# Changing an antibody against tetratricopeptide repeat protein 9C

The antibody covered a mostly helical surface of tetratricopeptide repeat protein 9C, where aromatic and aliphatic side chains lay beside an aspartate and an arginine. All structures and effects described here came from computation rather than measurement, and real binding may differ.

Target sequence: MEKRLQEAQLYKEEGNQRYREGKYRDAVSRYHRALLQLRGLDPSLPSPIPNLGPQGPALTPEQENVLHTTQTDCYNNLAACLLQMEPVNYERVREYSQKVLERQPDNAKALYRAGVAFFHLQDYDQARHYLLAAINRQPKGESKG

Starting antibody Fv: VH: QVQLQESGPGLVKPSETLSLTCTVSGFSVRNDFWHWVRQAPGKGLEWLGVIFGLGLKQYNTPFTSRLTISVDTSKNQFSLKLSSVTAADTAVYYCARLFSPSDIHWGQGTLVTVSS VL: EIVLTQSPDFQSVTPKEKVTITCRASQSVSNLLHWYQQKPDQSPKLLIKHASTLQSGIPSRFSGSGSGTDFTLTINSLEAEDAATYYCQQDKSLPVTFGQGTKLEIK

A model of the two together, with the target as the first chain:
Amino acid sequence: MEKRLQEAQLYKEEGNQRYREGKYRDAVSRYHRALLQLRGLDPSLPSPIPNLGPQGPALTPEQENVLHTTQTDCYNNLAACLLQMEPVNYERVREYSQKVLERQPDNAKALYRAGVAFFHLQDYDQARHYLLAAINRQPKGESKG
Amino acid sequence: QVQLQESGPGLVKPSETLSLTCTVSGFSVRNDFWHWVRQAPGKGLEWLGVIFGLGLKQYNTPFTSRLTISVDTSKNQFSLKLSSVTAADTAVYYCARLFSPSDIHWGQGTLVTVSS
Amino acid sequence: EIVLTQSPDFQSVTPKEKVTITCRASQSVSNLLHWYQQKPDQSPKLLIKHASTLQSGIPSRFSGSGSGTDFTLTINSLEAEDAATYYCQQDKSLPVTFGQGTKLEIK
Repeated sequence: MEKRLQEAQLYKEEGNQRYREGKYRDAVSRYHRALLQLRGLDPSLPSPIPNLGPQGPALTPEQENVLHTTQTDCYNNLAACLLQMEPVNYERVREYSQKVLERQPDNAKALYRAGVAFFHLQDYDQARHYLLAAINRQPKGESKG
Repeated sequence: QVQLQESGPGLVKPSETLSLTCTVSGFSVRNDFWHWVRQAPGKGLEWLGVIFGLGLKQYNTPFTSRLTISVDTSKNQFSLKLSSVTAADTAVYYCARLFSPSDIHWGQGTLVTVSS
Repeated sequence: EIVLTQSPDFQSVTPKEKVTITCRASQSVSNLLHWYQQKPDQSPKLLIKHASTLQSGIPSRFSGSGSGTDFTLTINSLEAEDAATYYCQQDKSLPVTFGQGTKLEIK
């Protein structure tokens, strides 16, 4: 259990390194591997094996926080990677940004990326909605009330 | 009520840059999509591009190498620059607010003539 | 790019008669089709939004119908002040496109 959380965080950091090097496809691969390690630990996801009891002890509140934070960071970084690639898969950018917003509804970067994705998907009403929300969530100095 | 007003030089020399500004009143330029459209004398309407107040933008394909649209939130304005102009760029230029469900608004238009 | 083709290009019409202008889209625009009236030296004036929604201050003799690819602007009893050029416009996808225009004149 703790080993899988640590492996997921390691894959996330490897993804971050590839992102900093501009190797966006490699970064995406690493973030997906991180998410795969977390999938079997996430109690909010359906078990792929019905009637099998818990695979191990329940997560502690601290471990649950690490799980969700790591998942959210991976989705956030995936959306950022996809926007740097050609062609941009805007449907995936929207999907990953919305997963961040499930846990962090005020995340300005995720709101902005969702808005950008909807804009390129030709849903201009949703694009305006998310872009306005991003404006209203800017931290320090950049926030407009 | 929202009002849009174009301003800029009415005469531009060939090969130079056409530069126009749209002043928005009664609404924050940060908070919507803003468009440029032009109409050559006796011709139809041609969409040039759009910008959202944070800078997200898209240009019509024939103009991608020559067109720049920008926003100045401190002046509540958005602007158009079209480089390397020719006589074919002579037109009435409109700024506009076009995407539904927002109320649609057009500026009065400003004629720009490209001539030596 | 979505091409909008209007018909007719030009029509000379007797006052009080019914006028029908069509707009055909090269692919579906759903109901994201709008109608404008433009008089000389003026900006376009919105008449109909979303295929059929009459705008405030526009006379009830104007109406719009259609969805998808085929749209119609109707003027039920033409008035002299309706002499103008009419454009359809879509904002389903970028670039925003306009029909080539239909010029109405009074006989």

Antibody residues carry H: for the heavy chain or L: for the light chain, and target residues have no prefix. Numbering is sequential along each chain.

At the start, Phe119 was surrounded by H:Phe33, H:Val50, H:Leu56, H:Gln58 and L:Leu94. Tyr124 met H:Phe99 and L:Leu94, while Leu131 and Ile135 met H:Phe52. H:Pro101 rested against Asp125, and H:Ser102 hydrogen-bonded to Arg128.

## H:Pro101Phe

H:Pro101Phe greatly increased predicted affinity. In CDR-H3, proline had touched only Asp125, whereas phenylalanine also reached Tyr124 and Arg128. The wider contact apparently outweighed a new close approach between the positive H:Arg97 and Arg128. This mutant became the best design so far.

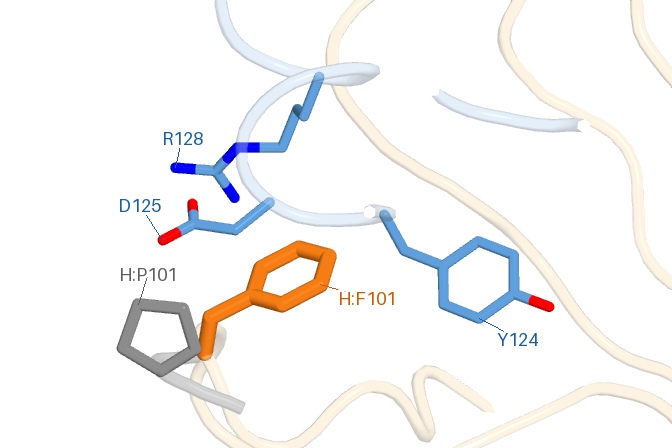
H:Pro101Phe, with the old side chain gray, the new one orange, and target residues Tyr124, Asp125 and Arg128 blue. Dashes in these pictures mark polar contacts in a single prediction; the discussion ignores those that don't recur across predictions.

## H:Gln58Phe + H:Phe99Trp

Predicted affinity fell sharply with H:Gln58Phe + H:Phe99Trp. The positions kept their respective partners, Phe119 and Tyr124, but H:Phe101 lost Tyr124 and Arg128, and H:Asn31 lost Leu132. The added bulk may have displaced other contacts.

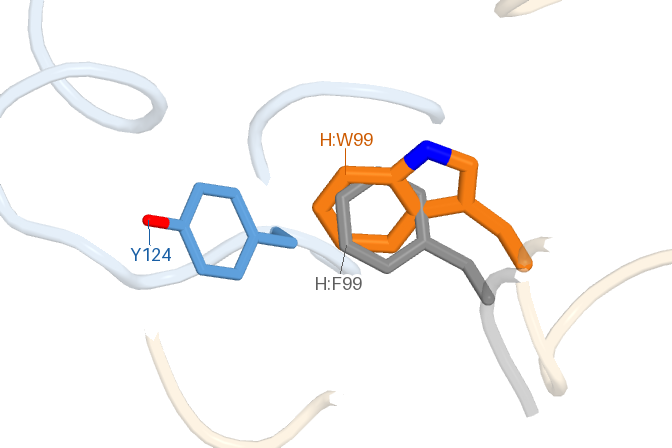
H:Phe99Trp beside Tyr124.

## H:Lys57Asn

The calculation strongly disfavored H:Lys57Asn. Both side chains only grazed Phe119 from CDR-H2. The antibody shifted on the target, but the local contacts did not explain why.

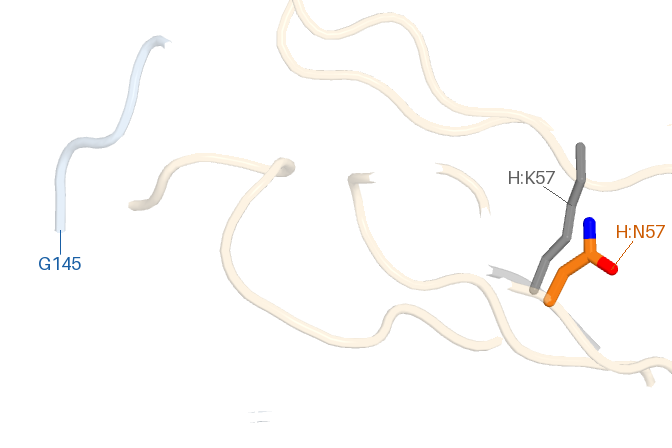
H:Lys57Asn with Gly145.

## H:Gly55Asn + H:Leu56Met

H:Gly55Asn + H:Leu56Met left predicted affinity about the same and was not kept. Methionine covered Val116 and Phe119 as the similarly hydrophobic leucine had, and asparagine added only a marginal contact with Gly145.

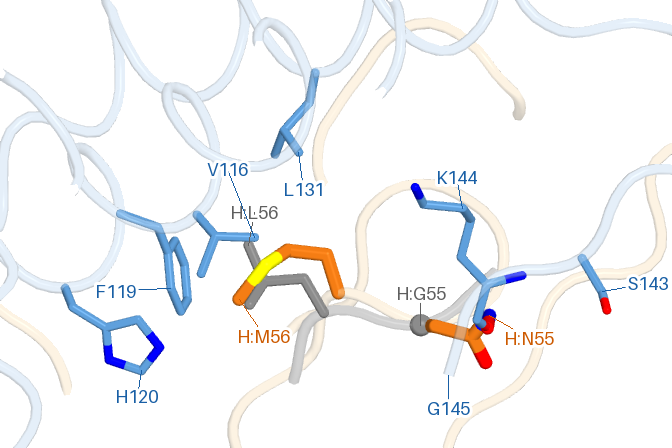
H:Gly55Asn + H:Leu56Met with Val116, Phe119 and Gly145.

## H:Gln58Lys + H:Phe101Arg

With H:Gln58Lys + H:Phe101Arg, predicted affinity rose. Lysine lay against Phe119 as glutamine had. Arginine gave up the ring's contacts with Tyr124 and Arg128 but formed a salt bridge with Asp125, and H:Arg97 was no longer close to Arg128. Better charge matching plausibly helped, although neither change was tested alone. Both were carried forward.

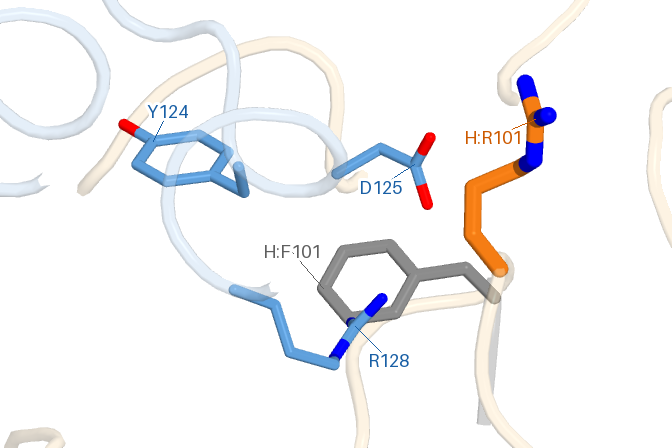
H:Phe101Arg with Tyr124, Asp125 and Arg128.

## H:Phe52Tyr + H:Leu54Ile

H:Phe52Tyr + H:Leu54Ile caused a large decrease in predicted affinity. Tyrosine kept Leu131 and Ile135 but lost Leu132, and isoleucine lost leucine's contact with Ile135. This hydrophobic patch may have been a poor match for the added hydroxyl, the altered branching or both.

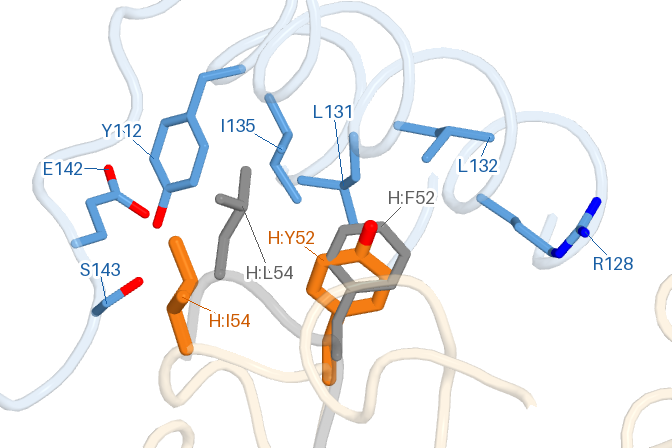
H:Phe52Tyr + H:Leu54Ile with Tyr112, Leu131, Leu132 and Ile135.

## H:Asp32Tyr + H:Ser102Asp

Predicted affinity decreased with H:Asp32Tyr + H:Ser102Asp. In CDR-H1, tyrosine replaced a salt bridge to Arg128 with simple packing. The new aspartate, like the serine before it, hardly reached Arg128. H:Asn31 gained a backbone hydrogen bond to that arginine, perhaps too little to replace the charge pair.

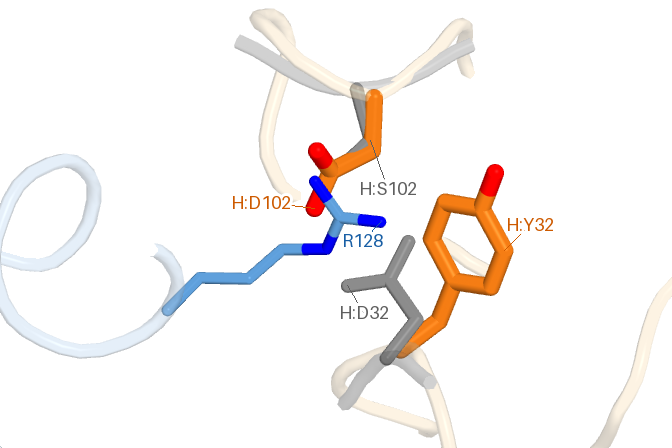
H:Asp32Tyr + H:Ser102Asp with Arg128.

## H:Phe99Trp

On its own, H:Phe99Trp was disfavored by the calculation. Tryptophan kept Tyr124 and added Arg128, but L:Leu94 lost its backbone hydrogen bond to Tyr124, and H:Asn31 lost Leu132. The larger ring seemed to gain contact at the expense of the surrounding fit.

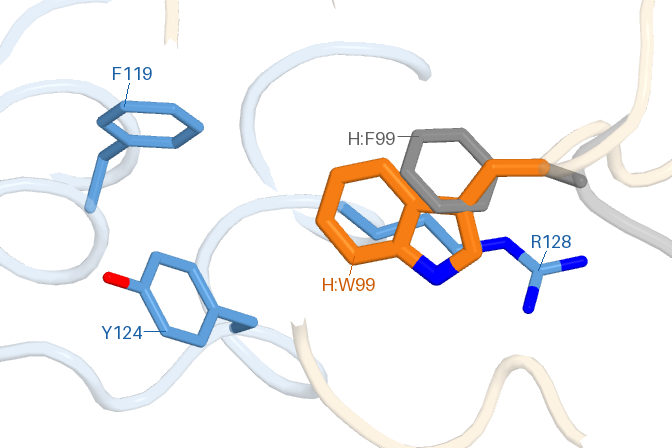
H:Phe99Trp with Phe119, Tyr124 and Arg128, the earlier antibody superimposed on the new pose.

## H:Asn31Arg + L:Leu32Lys

H:Asn31Arg + L:Leu32Lys increased predicted affinity. Arginine preserved the contact with Leu132 and extended to a hydrogen bond with Asn136. In CDR-L1, where leucine had made no consistent contact, lysine formed a salt bridge with Asp125. Either new interaction could have helped, even though H:Arg97 again approached Arg128. The pair joined the best design so far.

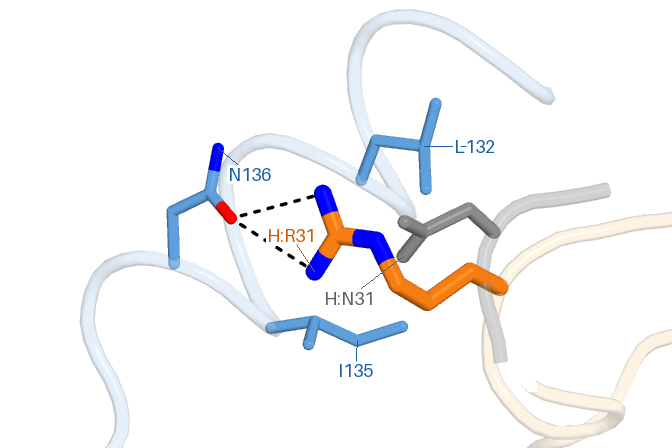
H:Asn31Arg with Leu132, Ile135 and Asn136.

## H:Arg31Asn + H:Phe99Trp

Predicted affinity fell steeply for H:Arg31Asn + H:Phe99Trp. The shorter asparagine lost the bond to Asn136 and only brushed Leu132 and Ile135. Tryptophan again reached Arg128 while the backbone bond from L:Leu94 to Tyr124 disappeared, so both changes may have carried a cost.

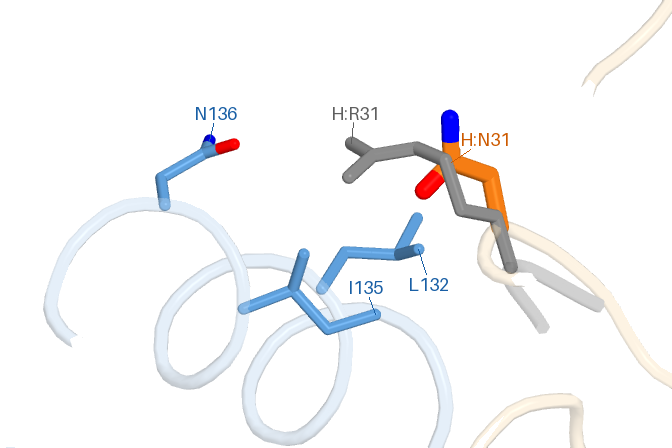
H:Arg31Asn with Leu132, Ile135 and Asn136.

## H:Leu54Lys

H:Leu54Lys made little difference to predicted affinity and was not retained. Leucine's contacts with Tyr112 and Ile135 vanished, while H:Leu56 gained Leu131. The lost packing was apparently dispensable or compensated.

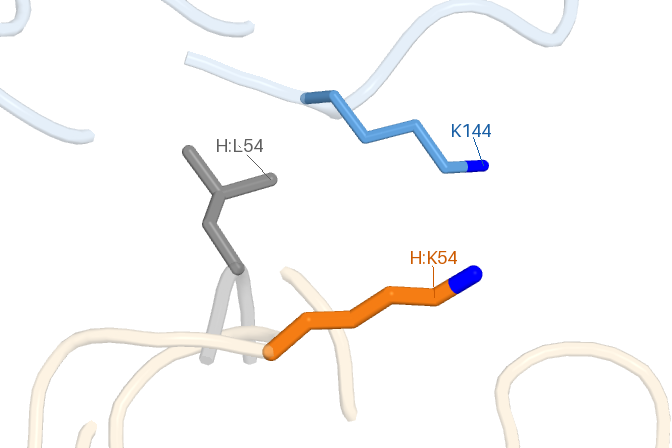
H:Leu54Lys with Lys144, the earlier antibody superimposed on the new pose.

## H:Leu56Tyr + H:Lys58Phe

H:Leu56Tyr + H:Lys58Phe was heavily disfavored by the calculation. Both positions kept their partners and added His120, tyrosine through a hydrogen bond. Elsewhere, however, the hydrogen bonds from H:Arg31 to Asn136 and from H:Ser102 to Arg128 were lost. Accommodating two rings near Phe119 may have strained the rest of the interface.

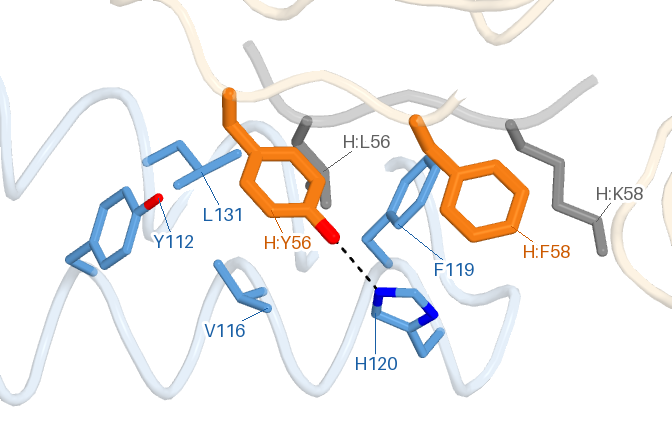
H:Leu56Tyr + H:Lys58Phe with Val116, Phe119 and His120.

## H:Asp32Trp + H:Phe33Glu

A large fall in predicted affinity followed H:Asp32Trp + H:Phe33Glu. Tryptophan merely leaned on Arg128, and glutamate took over the salt bridge, giving up phenylalanine's contact with Phe119. H:Ser102 also lost its hydrogen bond. Keeping an acid and a ring did not appear sufficient once their order was reversed.

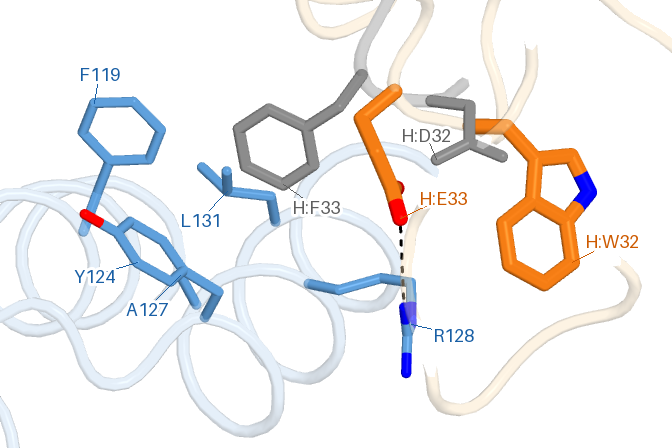
H:Asp32Trp + H:Phe33Glu with Phe119, Tyr124 and Arg128.

## H:Asp32Glu + H:Arg97Ser

Predicted affinity held roughly steady with H:Asp32Glu + H:Arg97Ser, which was not adopted. Glutamate maintained the salt bridge to Arg128, and serine removed the nearby positive charge. Any relief may have been offset by the loss of the hydrogen bond from H:Ser102.

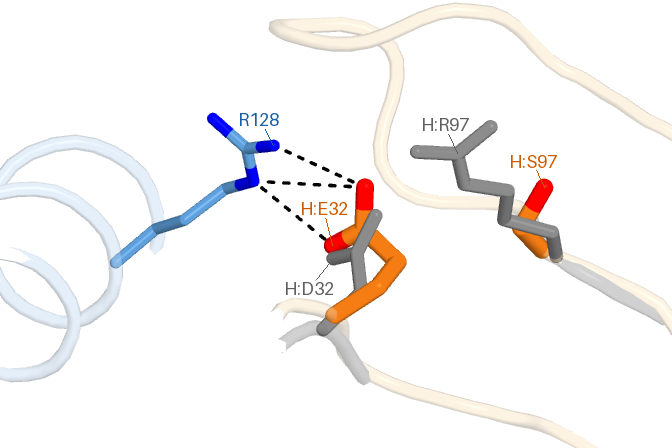
H:Asp32Glu + H:Arg97Ser with Arg128.

## H:Arg30Phe + L:Leu94Phe

H:Arg30Phe + L:Leu94Phe decreased predicted affinity. H:Phe30 settled against Ile135, which arginine had only skimmed. In CDR-L3, L:Phe94 still touched Phe119 and Tyr124 but lacked the backbone hydrogen bond to Tyr124, a possible source of the decrease.

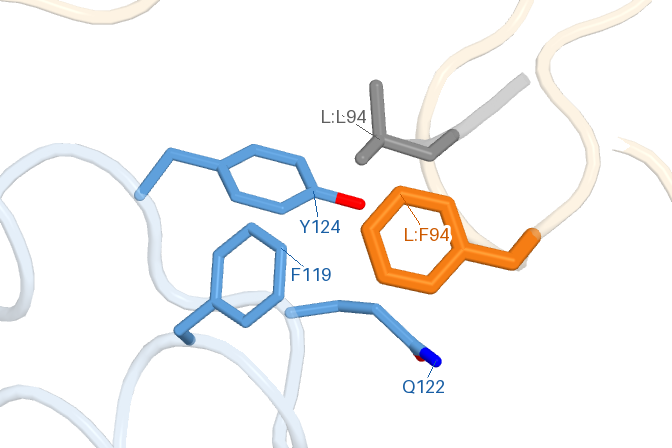
L:Leu94Phe with Phe119, Gln122 and Tyr124.

## H:Arg101Tyr + H:Ser102Leu

The calculation was about neutral on H:Arg101Tyr + H:Ser102Leu, and the mutant was set aside. Tyrosine spread from Asp125 onto Tyr124 and Arg128, but leucine lost serine's hydrogen bond to Arg128, and L:Lys32 lost its salt bridge. Added packing and lost polar contacts may have balanced.

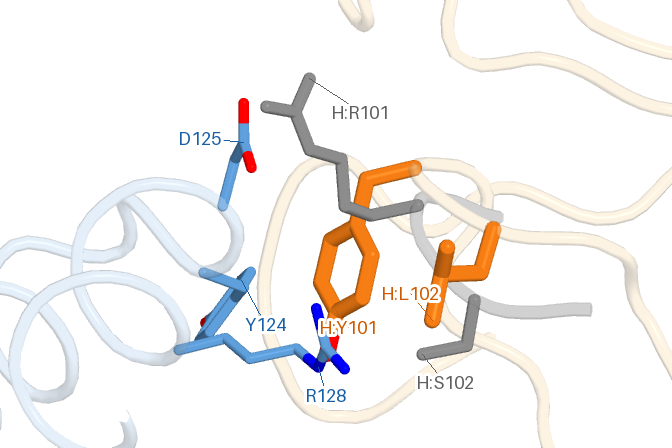
H:Arg101Tyr + H:Ser102Leu with Tyr124, Asp125 and Arg128.

## H:Arg30Lys + H:Phe33Val

With H:Arg30Lys + H:Phe33Val, predicted affinity decreased greatly. Lysine, like arginine, scarcely met the target. Valine kept Arg128 but no longer reached Phe119, and the antibody shifted, separating H:Arg31 from Leu132, H:Phe52 from Ile135 and H:Lys58 from Phe119. Loss of the ring was a plausible cause, though it was not isolated.

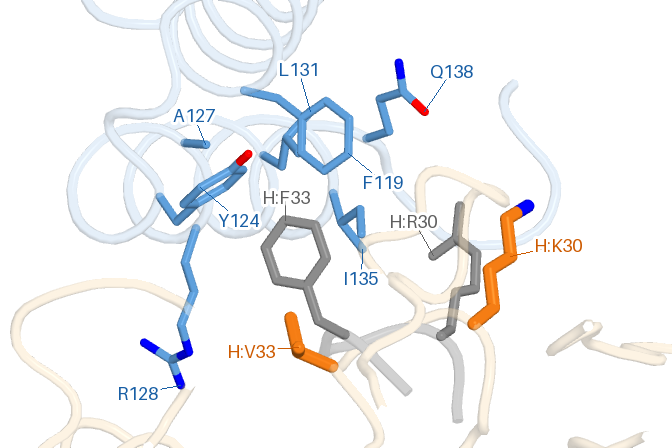
H:Arg30Lys + H:Phe33Val with Phe119, Arg128 and Ile135.

## The final design and what the target wants

The best design overall combined H:Asn31Arg + H:Gln58Lys + H:Pro101Arg + L:Leu32Lys. Its predicted affinity was far above that of the starting antibody, and its interface was modelled with confidence.

Final sequence: VH: QVQLQESGPGLVKPSETLSLTCTVSGFSVRRDFWHWVRQAPGKGLEWLGVIFGLGLKKYNTPFTSRLTISVDTSKNQFSLKLSSVTAADTAVYYCARLFSRSDIHWGQGTLVTVSS VL: EIVLTQSPDFQSVTPKEKVTITCRASQSVSNKLHWYQQKPDQSPKLLIKHASTLQSGIPSRFSGSGSGTDFTLTINSLEAEDAATYYCQQDKSLPVTFGQGTKLEIK

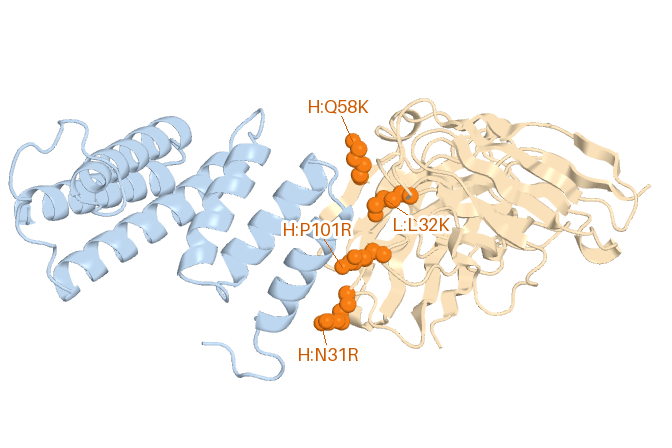
The final complex, with the target pale blue, the antibody pale orange and side chains that differ from the start as orange spheres.

The predictions favored a hydrophobic core of closely matched size: H:Phe33 and a leucine or methionine at H:56 against Phe119, H:Phe52 against Leu131 and Ile135, and H:Phe99 and L:Leu94 against Tyr124, with the backbone hydrogen bond intact.

Around that core, they favored an acid at H:32 for Arg128, and positive side chains at H:101 and L:32 near Asp125, although aromatic residues also suited H:101. Arginine at H:31, reaching Asn136, and lysine at H:58, lying along Phe119, each belonged to a favored pair. H:54 tolerated lysine.

The calculation disfavored tryptophan at H:99 and asparagine at H:57, each even as a single change. It also disfavored the paired changes that removed the ring at H:33, removed the acid at H:32, put tyrosine at H:52, or introduced rings at H:56, H:58 or L:94. Extra packing generally failed to raise predicted affinity when existing hydrogen bonds were lost with it.